Designing an antibody Fv against slow-type myosin binding protein C

This site on slow-type myosin binding protein C poses a problem of mixed chemistry: an acidic loop runs beside aromatic and aliphatic side chains, with basic residues on neighboring strands. A binder has to accommodate charged groups and hydrophobic surface within one footprint. All structures and outcomes here are computed predictions, not measurements.

Target: GSSGSSGTSPPTLLTVDSVTDTTVTMRWRPPDHIGAAGLDGYVLEYCFEGTEDWIVANKDLIDKTKFTITGLPTDAKIFVRVKAVNAAGASEPKYYSQPILVKESGPSSG

Starting Fv, the first lead: VH: QVQLQQPGAELVKPGASVKLSCKASGYRVTPGAINWVKQRPGQGLEWIGNINMYVDQIHYNEKFKNKATLTVDTSSSTAYMQLSSLTSDDSAVYYCANSPEYETYWGQGTLVTVSA VL: DIVMTQAAPSVPVTPGESVSISCRSSKSTLNFKGHNRLYWFLQRPGQSPQLLIYRASKRASGVPDRFSGSGSGTAFTLRISRVEAEDVGVYYCLQYDDNLKTFGAGTKLELK

Modelled complex:
Amino acid sequence: GSSGSSGTSPPTLLTVDSVTDTTVTMRWRPPDHIGAAGLDGYVLEYCFEGTEDWIVANKDLIDKTKFTITGLPTDAKIFVRVKAVNAAGASEPKYYSQPILVKESGPSSG
Amino acid sequence: QVQLQQPGAELVKPGASVKLSCKASGYRVTPGAINWVKQRPGQGLEWIGNINMYVDQIHYNEKFKNKATLTVDTSSSTAYMQLSSLTSDDSAVYYCANSPEYETYWGQGTLVTVSA
Amino acid sequence: DIVMTQAAPSVPVTPGESVSISCRSSKSTLNFKGHNRLYWFLQRPGQSPQLLIYRASKRASGVPDRFSGSGSGTAFTLRISRVEAEDVGVYYCLQYDDNLKTFGAGTKLELK
């Protein structure tokens, strides 16, 4: 895969962990290949459906492989991506290419 | 439909600052960004940067990072661009435009004239 | 740094002819969904720019079908069939990448 400027490949297996009416929690795995500059953490970004204006969700680099995006409008649809970061820069992104609806599922009827 | 309202003209002195406004109406559901674009007389379009109307996220063209400061007043749906330390090179029409996907609407532009 | 190149600064045309305007990018315009983040704008004399084409090939609302866009990746063409007087102006391509936007220098369409 592509290593980008960091020499480190993108994060892997980006998935949705949970969704509430105002939050989305994403989970992923580390890059398959980590370059000589190592891995300092991650940046998670999202954009609203119909735009490609990516918004950084985290204030500080994420040091785990899970992050909760907060303050989202209920009923919005978003796309999410994550990058691995080190002193040399950021990896190419890993995308969750399906839209995510910001809405908690109702009670189960089954 | 989105409408973007800009004042028609500003006459300013060298060394001063000016704050340009871009009032959005009809702007709705999908939070988006307002882009700022410079056009000197007889010249092409230059993207200055953009600011999201709903979250605190700003992006600048590196060329304009020390010239332009973008802000927003969400209560009035108005984006602002302040230009500092004005010189004759800043004399231009300045447009605001919403983010493109299916439609991009442009303001009518503000002519900034820097003159002693 | 992305460079957008419109090689021809002006193109003369006779009304009724067809014309093509090119735009090249130093970086692929494809996004994660396979769409080209490439836009065409027309600025008529004394007016604000208006959107003609988005996603390299999709006409914006109200744009006549004599305007068409094509291309993918780094090379793009705007074609105007049966040019009319109202089509004169400057045509700009725009790409955005990772929240940064870059215009081409523009191509002026002039009647002969």

Numbering is sequential along each chain. Binder residues are marked VH or VL; unmarked residues belong to the target.

Problem. How does VH p.Thr30Tyr/p.Ser99Asn compare with the starting design?

Solution. It is a poorer predicted binder. VH Tyr30 grazes Pro73, where threonine had no steady contact, and VH Asn99 keeps serine's hydrogen bond to Asp53. These contacts do not explain the loss.

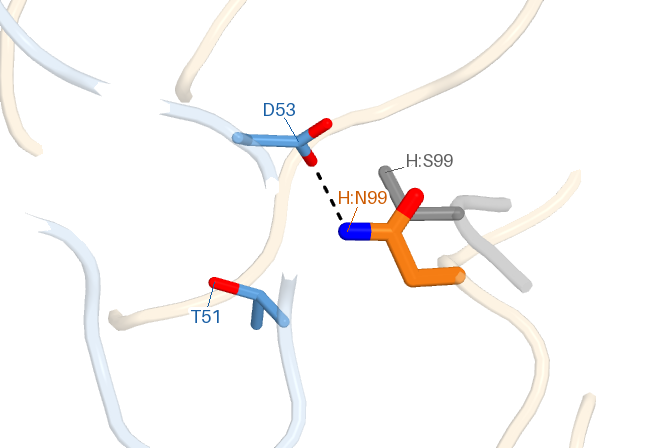
VH p.Ser99Asn near target Thr51 and Asp53, with the old side chain gray, the new one orange and target residues blue. Only one of the repeated predictions is pictured each time, with dashes for its possible hydrogen bonds; some don't hold up in repeat predictions, and the text doesn't count them.

Problem. What follows from VH p.Ser99Asp/p.Glu101Arg?

Solution. A large predicted loss follows, with no reliable binding mode. VH Glu101 lay against Gly50 and near the like-charged Glu52, so arginine looks reasonable there. However, VH Asp99 replaces a hydrogen-bond partner of Asp53 with a negative charge, which may repel it.

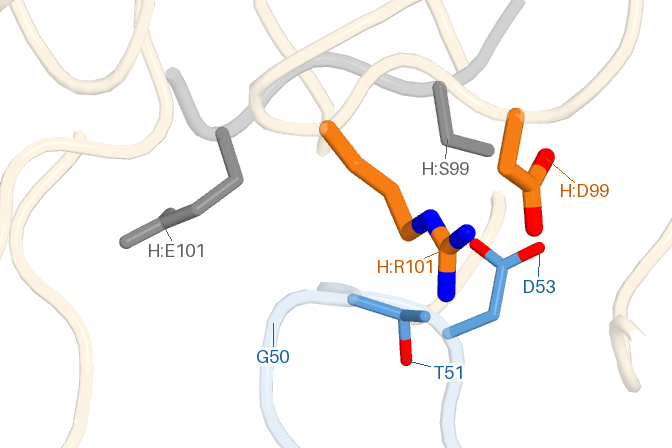
VH p.Ser99Asp/p.Glu101Arg with target Gly50, Thr51 and Asp53.

Problem. How does VH p.Val55Ile with VL p.Phe32Ser fare?

Solution. It underperforms badly in silico and cannot be placed with confidence. The VH edit only slightly enlarges a side chain resting on target Ile55. The likelier cause is removing the VL Phe32 ring, which covered Trp54, Phe79, Tyr95 and Ser97, a surface too broad for serine.

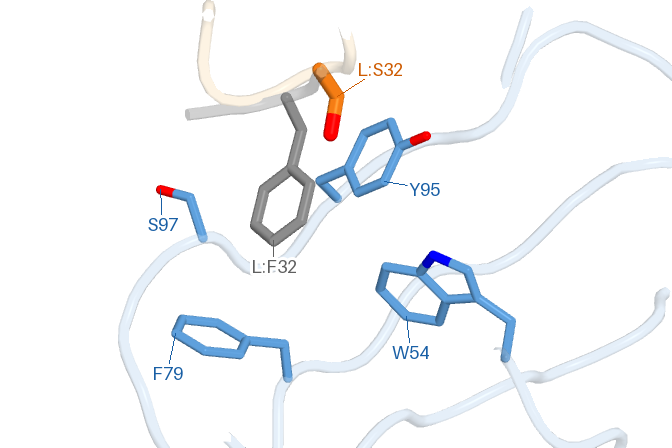
VL p.Phe32Ser, overlaid on the earlier pose, with target Trp54, Phe79, Tyr95 and Ser97.

Problem. What is the effect of VH p.Pro31Leu with VL p.Tyr96Asn?

Solution. The pair is computed to be strongly favorable and becomes the current lead. VL Tyr96 lay against Glu52, whereas asparagine hydrogen-bonds to its backbone. VH Leu31 gives up proline's contact with Phe48 and only brushes Thr51, but VH Val29 and VH Thr30 now meet Phe48, the valine also reaching Pro73. VH Glu101 no longer crowds the charge of Glu52. Better polar pairing and a resettled CDR-H1 may both contribute.

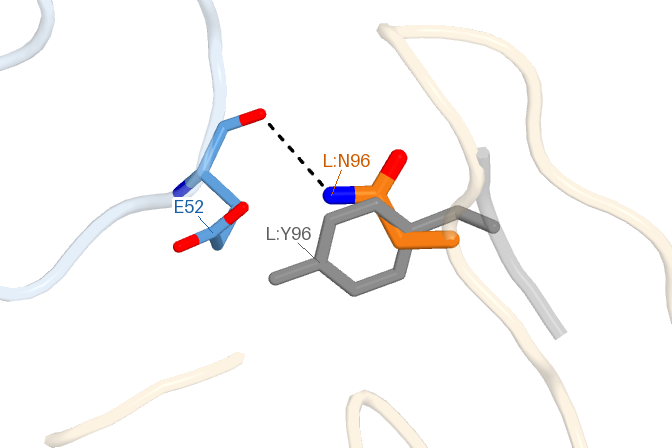
VL p.Tyr96Asn beside target Glu52.

Problem. How does the current lead respond to VH p.Pro100Tyr/p.Glu101Tyr?

Solution. The result is a much poorer predicted binder. VH Tyr100 just reaches Gly50, and VH Tyr101 adds a backbone-to-backbone hydrogen bond with it. Meanwhile, the bonds from VH Ser99 to Asp53 and VL Asn31 to Glu52 disappear, as does VL Phe32's contact with Ser97. In this setting, the rings seem to cost more than they add.

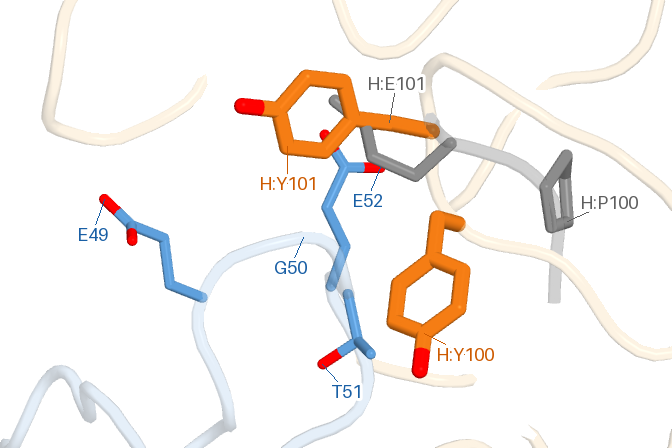
VH p.Pro100Tyr/p.Glu101Tyr along target Glu49 to Glu52.

Problem. What does VH p.Thr30Ile/p.Gln57His do?

Solution. It is computed to be strongly unfavorable. VH Gln57 bonded to the backbones of both Trp54 and Val56; histidine keeps only the Val56 bond. VH Ile30 leaves Phe48, and VH Val29 leaves Phe48 and Pro73. A new contact between VH Tyr54 and Pro73 apparently cannot compensate.

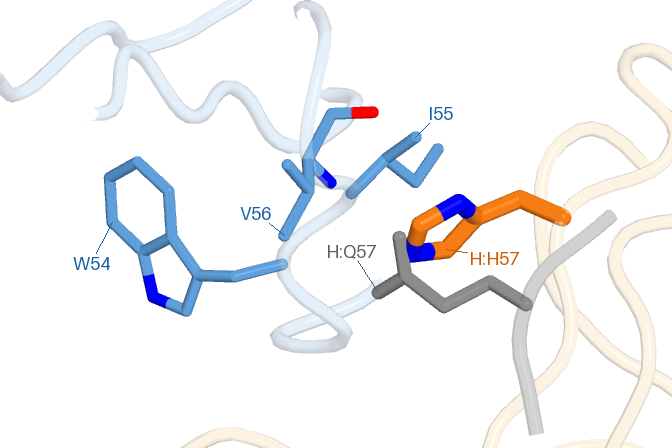
VH p.Gln57His with target Trp54, Ile55 and Val56.

Problem. Where does VH p.Thr30Ser/p.Tyr102Asn with VL p.Phe32Tyr/p.Asp98Val stand?

Solution. It falls far behind in silico, without a dependable pose. VL Val98 cannot form aspartate's salt bridge with Arg81, and VL Tyr32 brings a hydroxyl to a hydrophobic patch. The VH edits shrink residues that touched Phe48 and Gly50. Any of these could be responsible.

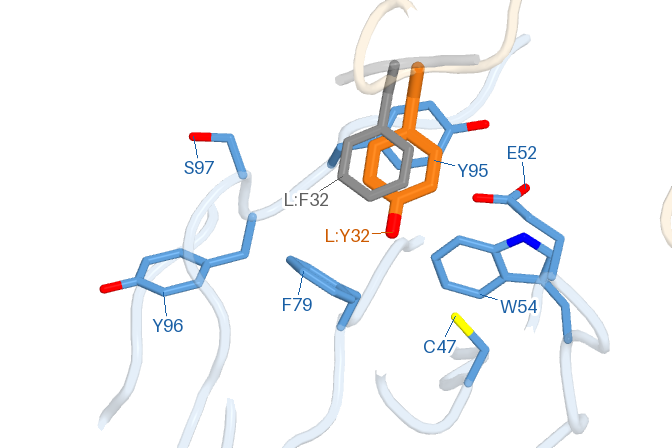
VL p.Phe32Tyr, overlaid on the earlier pose, with target residues including Trp54, Phe79 and Tyr95.

Problem. What comes of VH p.Gln57Tyr/p.Pro100Tyr/p.Glu101Tyr with VL p.Arg37Ser?

Solution. This is a predicted gain, and all four edits enter the current lead. VH Tyr100 now lies on Gly50 and Thr51, while VH Tyr101 hydrogen-bonds to Glu49 and the Gly50 backbone. VL Ser37 bonds to Glu52, which arginine merely leaned on. VH Tyr57 trades glutamine's backbone bonds for packing across Ile55 and Val56. VH Asn50 gains a bond to Asp53, and VH Leu31 takes over Phe48 from its neighbors. The same CDR-H3 tyrosines lost on their own, so their value appears to depend on the accompanying edits.

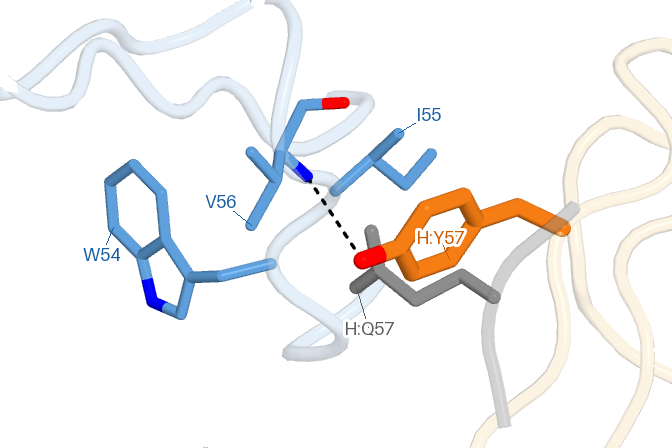
VH p.Gln57Tyr with target Trp54, Ile55 and Val56.

Problem. How does VH p.Tyr101Lys with VL p.Asn96Glu compare?

Solution. It underperforms the current lead in silico. VH Lys101 keeps the backbone bond to Gly50 but loses tyrosine's hold on Glu49, despite its complementary charge. VL Glu96 replaces hydrogen bonds to Glu52 with a negative charge near Glu52 and Asp53, probably adding repulsion.

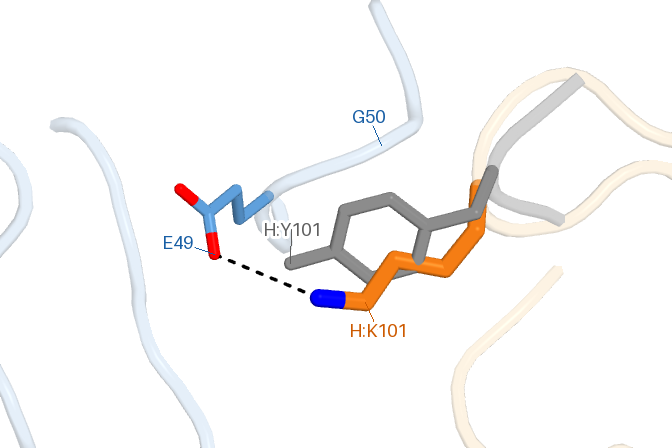
VH p.Tyr101Lys near target Glu49 and Gly50.

Problem. What happens with VH p.Asn52Ile/p.Val55Asn?

Solution. The design is a better predicted binder and becomes the current lead. VH Ile52 packs against target Ile55, which asparagine only skimmed. VH Asn55 exchanges valine's contacts with Phe48 and Ile55 for a hydrogen bond to Tyr46. VH Tyr54 gains contact with Phe48 and a bond to the Gly71 backbone. Swapping the polar and hydrophobic positions plausibly gives each a more suitable partner.

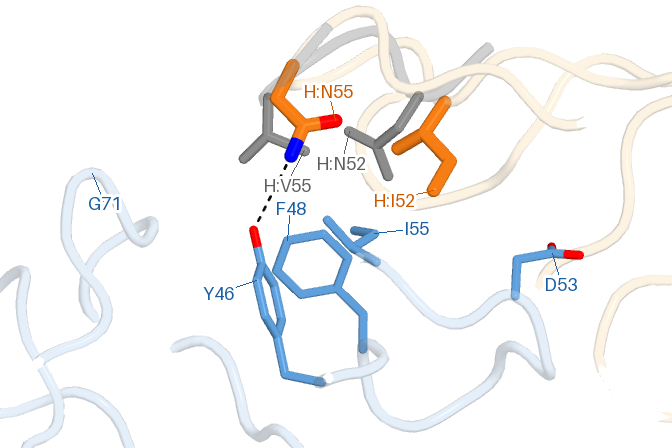
VH p.Asn52Ile/p.Val55Asn with target residues including Tyr46, Phe48 and Ile55.

Problem. What results from VH p.Leu31Tyr/p.Ala33Asn/p.Asn50His/p.Tyr101Lys?

Solution. The predicted loss is large. VH Tyr31 extends to Ala76 and VH Asn33 bonds to Asp53, but VH His50 loses asparagine's bond to that aspartate. VH Lys101 again misses Glu49, and VH Tyr57 drops a bond it had acquired to the Val56 backbone. The broken bonds may outweigh the additions.

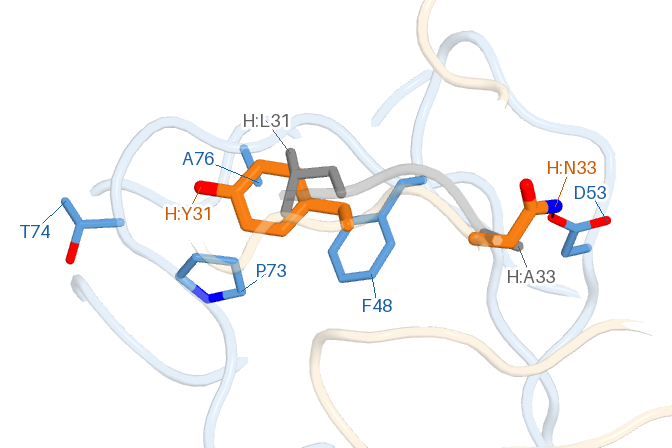
VH p.Leu31Tyr/p.Ala33Asn with target residues including Phe48, Asp53 and Ala76.

Problem. How does VH p.Leu31Trp with VL p.Asp98Leu perform?

Solution. It is computed to be unfavorable. VH Trp31 reaches the same Phe48 and Pro73 as leucine. VL Leu98 removes a like-charge approach to Glu45 but also the salt bridge to Arg81, which may matter more.

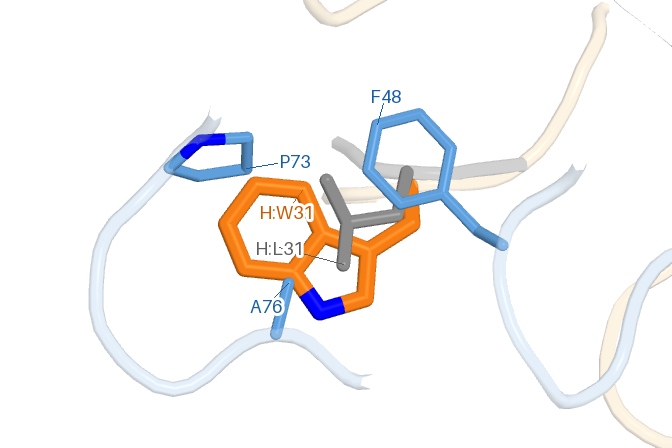
VH p.Leu31Trp with target Phe48, Pro73 and Ala76.

Problem. What does VH p.Leu31Ile/p.Tyr100Lys bring?

Solution. It brings a predicted loss. VH Ile31 keeps Phe48 but misses Pro73, and VH Lys100 hardly meets Gly50, where tyrosine spanned Gly50 and Thr51. VH Tyr101 also releases Glu49, suggesting that the adjacent rings support each other.

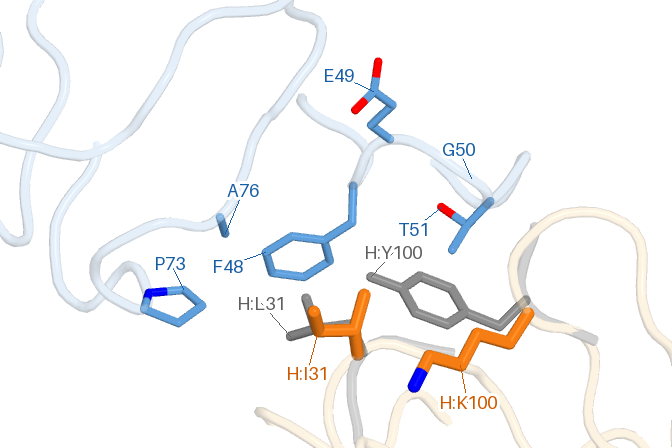
VH p.Leu31Ile/p.Tyr100Lys with target residues including Phe48, Gly50, Thr51 and Pro73.

Problem. How does VH p.Tyr54Phe/p.His59Thr measure up?

Solution. It is a far poorer predicted binder. VH Phe54 still packs around Phe48 and Pro73 but, lacking a hydroxyl, loses the Gly71 bond. VH Thr59 loses histidine's contact with Asp53 and bond to the Trp54 backbone, and VH Tyr57's bond to Val56 goes too. Contacts gained elsewhere do not seem to replace these backbone anchors.

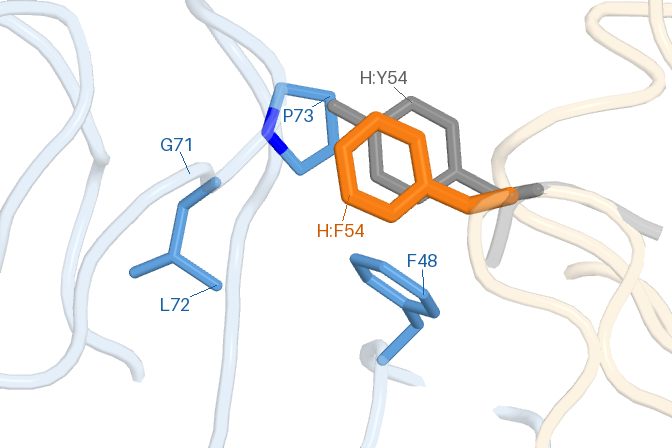
VH p.Tyr54Phe with target Phe48, Gly71, Leu72 and Pro73.

Problem. What is the outcome of VH p.Leu31Arg/p.Tyr100Arg?

Solution. The design underperforms in silico. VH Arg31 trades Pro73 for Ala76. VH Arg100 bonds to the Glu49 backbone but leaves Thr51, and VH Tyr101 again loses Glu49. Neither arginine forms a salt bridge, so their charges may be buried with little return.

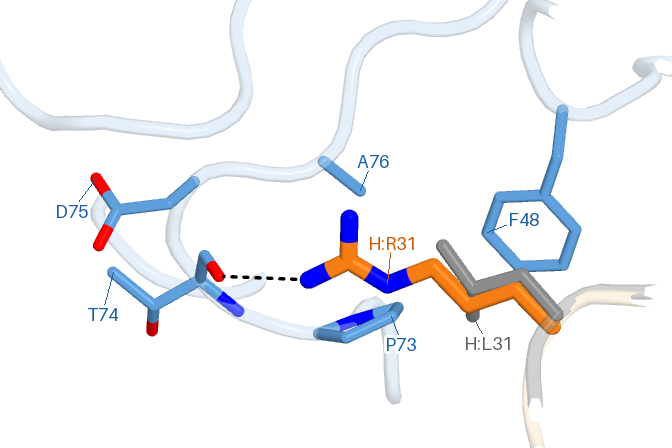
VH p.Leu31Arg with target residues including Phe48, Pro73 and Ala76.

Problem. How does VH p.Ile52Pro/p.Tyr57Phe with VL p.Asn96Tyr/p.Asn99Asp fare?

Solution. It is computed to be strongly unfavorable, and its placement is uncertain. The VH edits alter both residues packed against Ile55. The VL edits remove amides bonded to Glu52 and the Trp54 backbone, and add an acid by the acidic loop. Their effects cannot be separated.

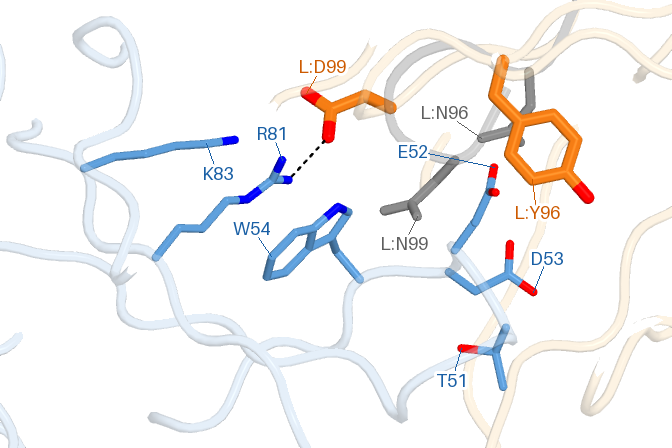
VL p.Asn96Tyr/p.Asn99Asp with target residues including Glu52, Asp53 and Trp54.

Problem. What follows from VH p.Leu31Val/p.Ala33Pro/p.Tyr57Phe with VL p.Phe32Tyr?

Solution. A large predicted loss accompanies a shifted pose. VH Val31 retains leucine's partners and VH Pro33 meets Asp53, but VH Phe57 loses Ile55 and the Val56 bond, while VL Tyr32 loses Phe79. VH Tyr54 also leaves Phe48 and Pro73. Modest edits together appear to unseat several contacts.

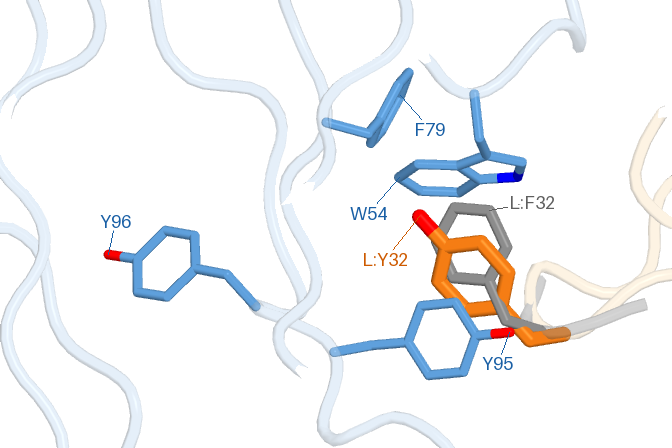
VL p.Phe32Tyr with target residues including Trp54, Phe79 and Tyr95.

Problem. What is the effect of VH p.Asn50Ile/p.Tyr100Trp with VL p.Tyr39Arg/p.Asn99Asp?

Solution. The design underperforms by a wide margin in silico, and the pose moves. VH Ile50 cannot hydrogen-bond to Asp53, VL Arg39 bonds to the Gly50 backbone instead of Glu52, and VL Asp99 lets go of Trp54. VH Trp100 reaches Phe48, which VH Leu31 leaves. Disrupting the loop's polar partners is a likely cause.

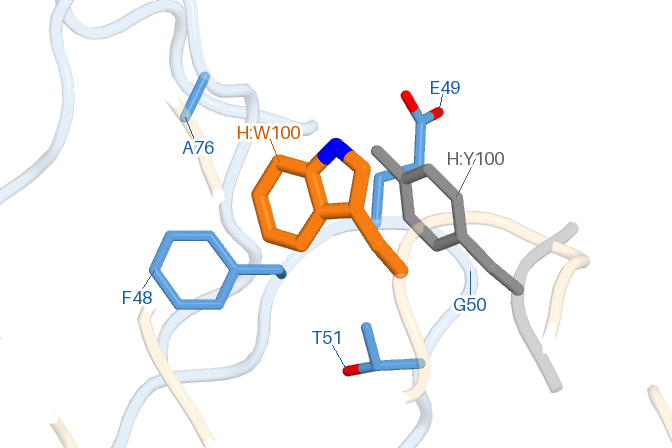
VH p.Tyr100Trp with target residues including Phe48, Gly50 and Thr51.

The best design overall carries VH p.Pro31Leu/p.Asn52Ile/p.Val55Asn/p.Gln57Tyr/p.Pro100Tyr/p.Glu101Tyr and VL p.Arg37Ser/p.Tyr96Asn. It is a far better predicted binder than the start, with a confidently modelled interface.

Final Fv: VH: QVQLQQPGAELVKPGASVKLSCKASGYRVTLGAINWVKQRPGQGLEWIGNIIMYNDYIHYNEKFKNKATLTVDTSSSTAYMQLSSLTSDDSAVYYCANSYYYETYWGQGTLVTVSA VL: DIVMTQAAPSVPVTPGESVSISCRSSKSTLNFKGHNSLYWFLQRPGQSPQLLIYRASKRASGVPDRFSGSGSGTAFTLRISRVEAEDVGVYYCLQNDDNLKTFGAGTKLELK

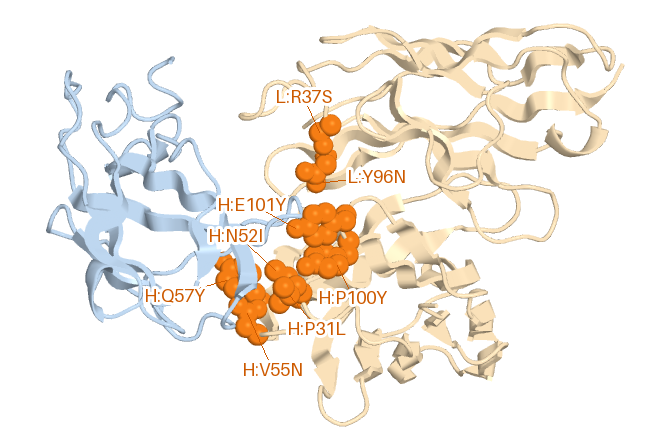
The final complex, with the target pale blue, the binder pale orange and side chains that differ from the start as orange spheres.

Because edits came in groups, single-position preferences are inferences. Around the acidic loop, the predictions favor mostly neutral hydrogen-bond partners: VL Ser37, VL Tyr39 and VL Asn96 for Glu52, and VH Asn50 for Asp53. Given suitable neighbors, VH Tyr100 and VH Tyr101 cover Glu49 to Thr51. Salt bridges join VL Lys101 to Asp53 and VL Asp98 to Arg81.

On the hydrophobic patches, they favor VL Phe32 against Trp54, Phe79 and Tyr95; VH Leu31 and VH Tyr54 against Phe48 and Pro73; and VH Ile52 and VH Tyr57 against Ile55. Polar groups secure the edges: VH Asn55 bonds to Tyr46, VH Tyr54 to the Gly71 backbone, VH Tyr57 to the Val56 backbone, and VH His59 and VL Asn99 to the Trp54 backbone.

The predictions argue against new acids beside Glu52 and Asp53, basic replacements for the VH Tyr100 and VH Tyr101 rings, changes to VL Phe32, and removing the hydroxyls of VH Tyr54 and VH Tyr57.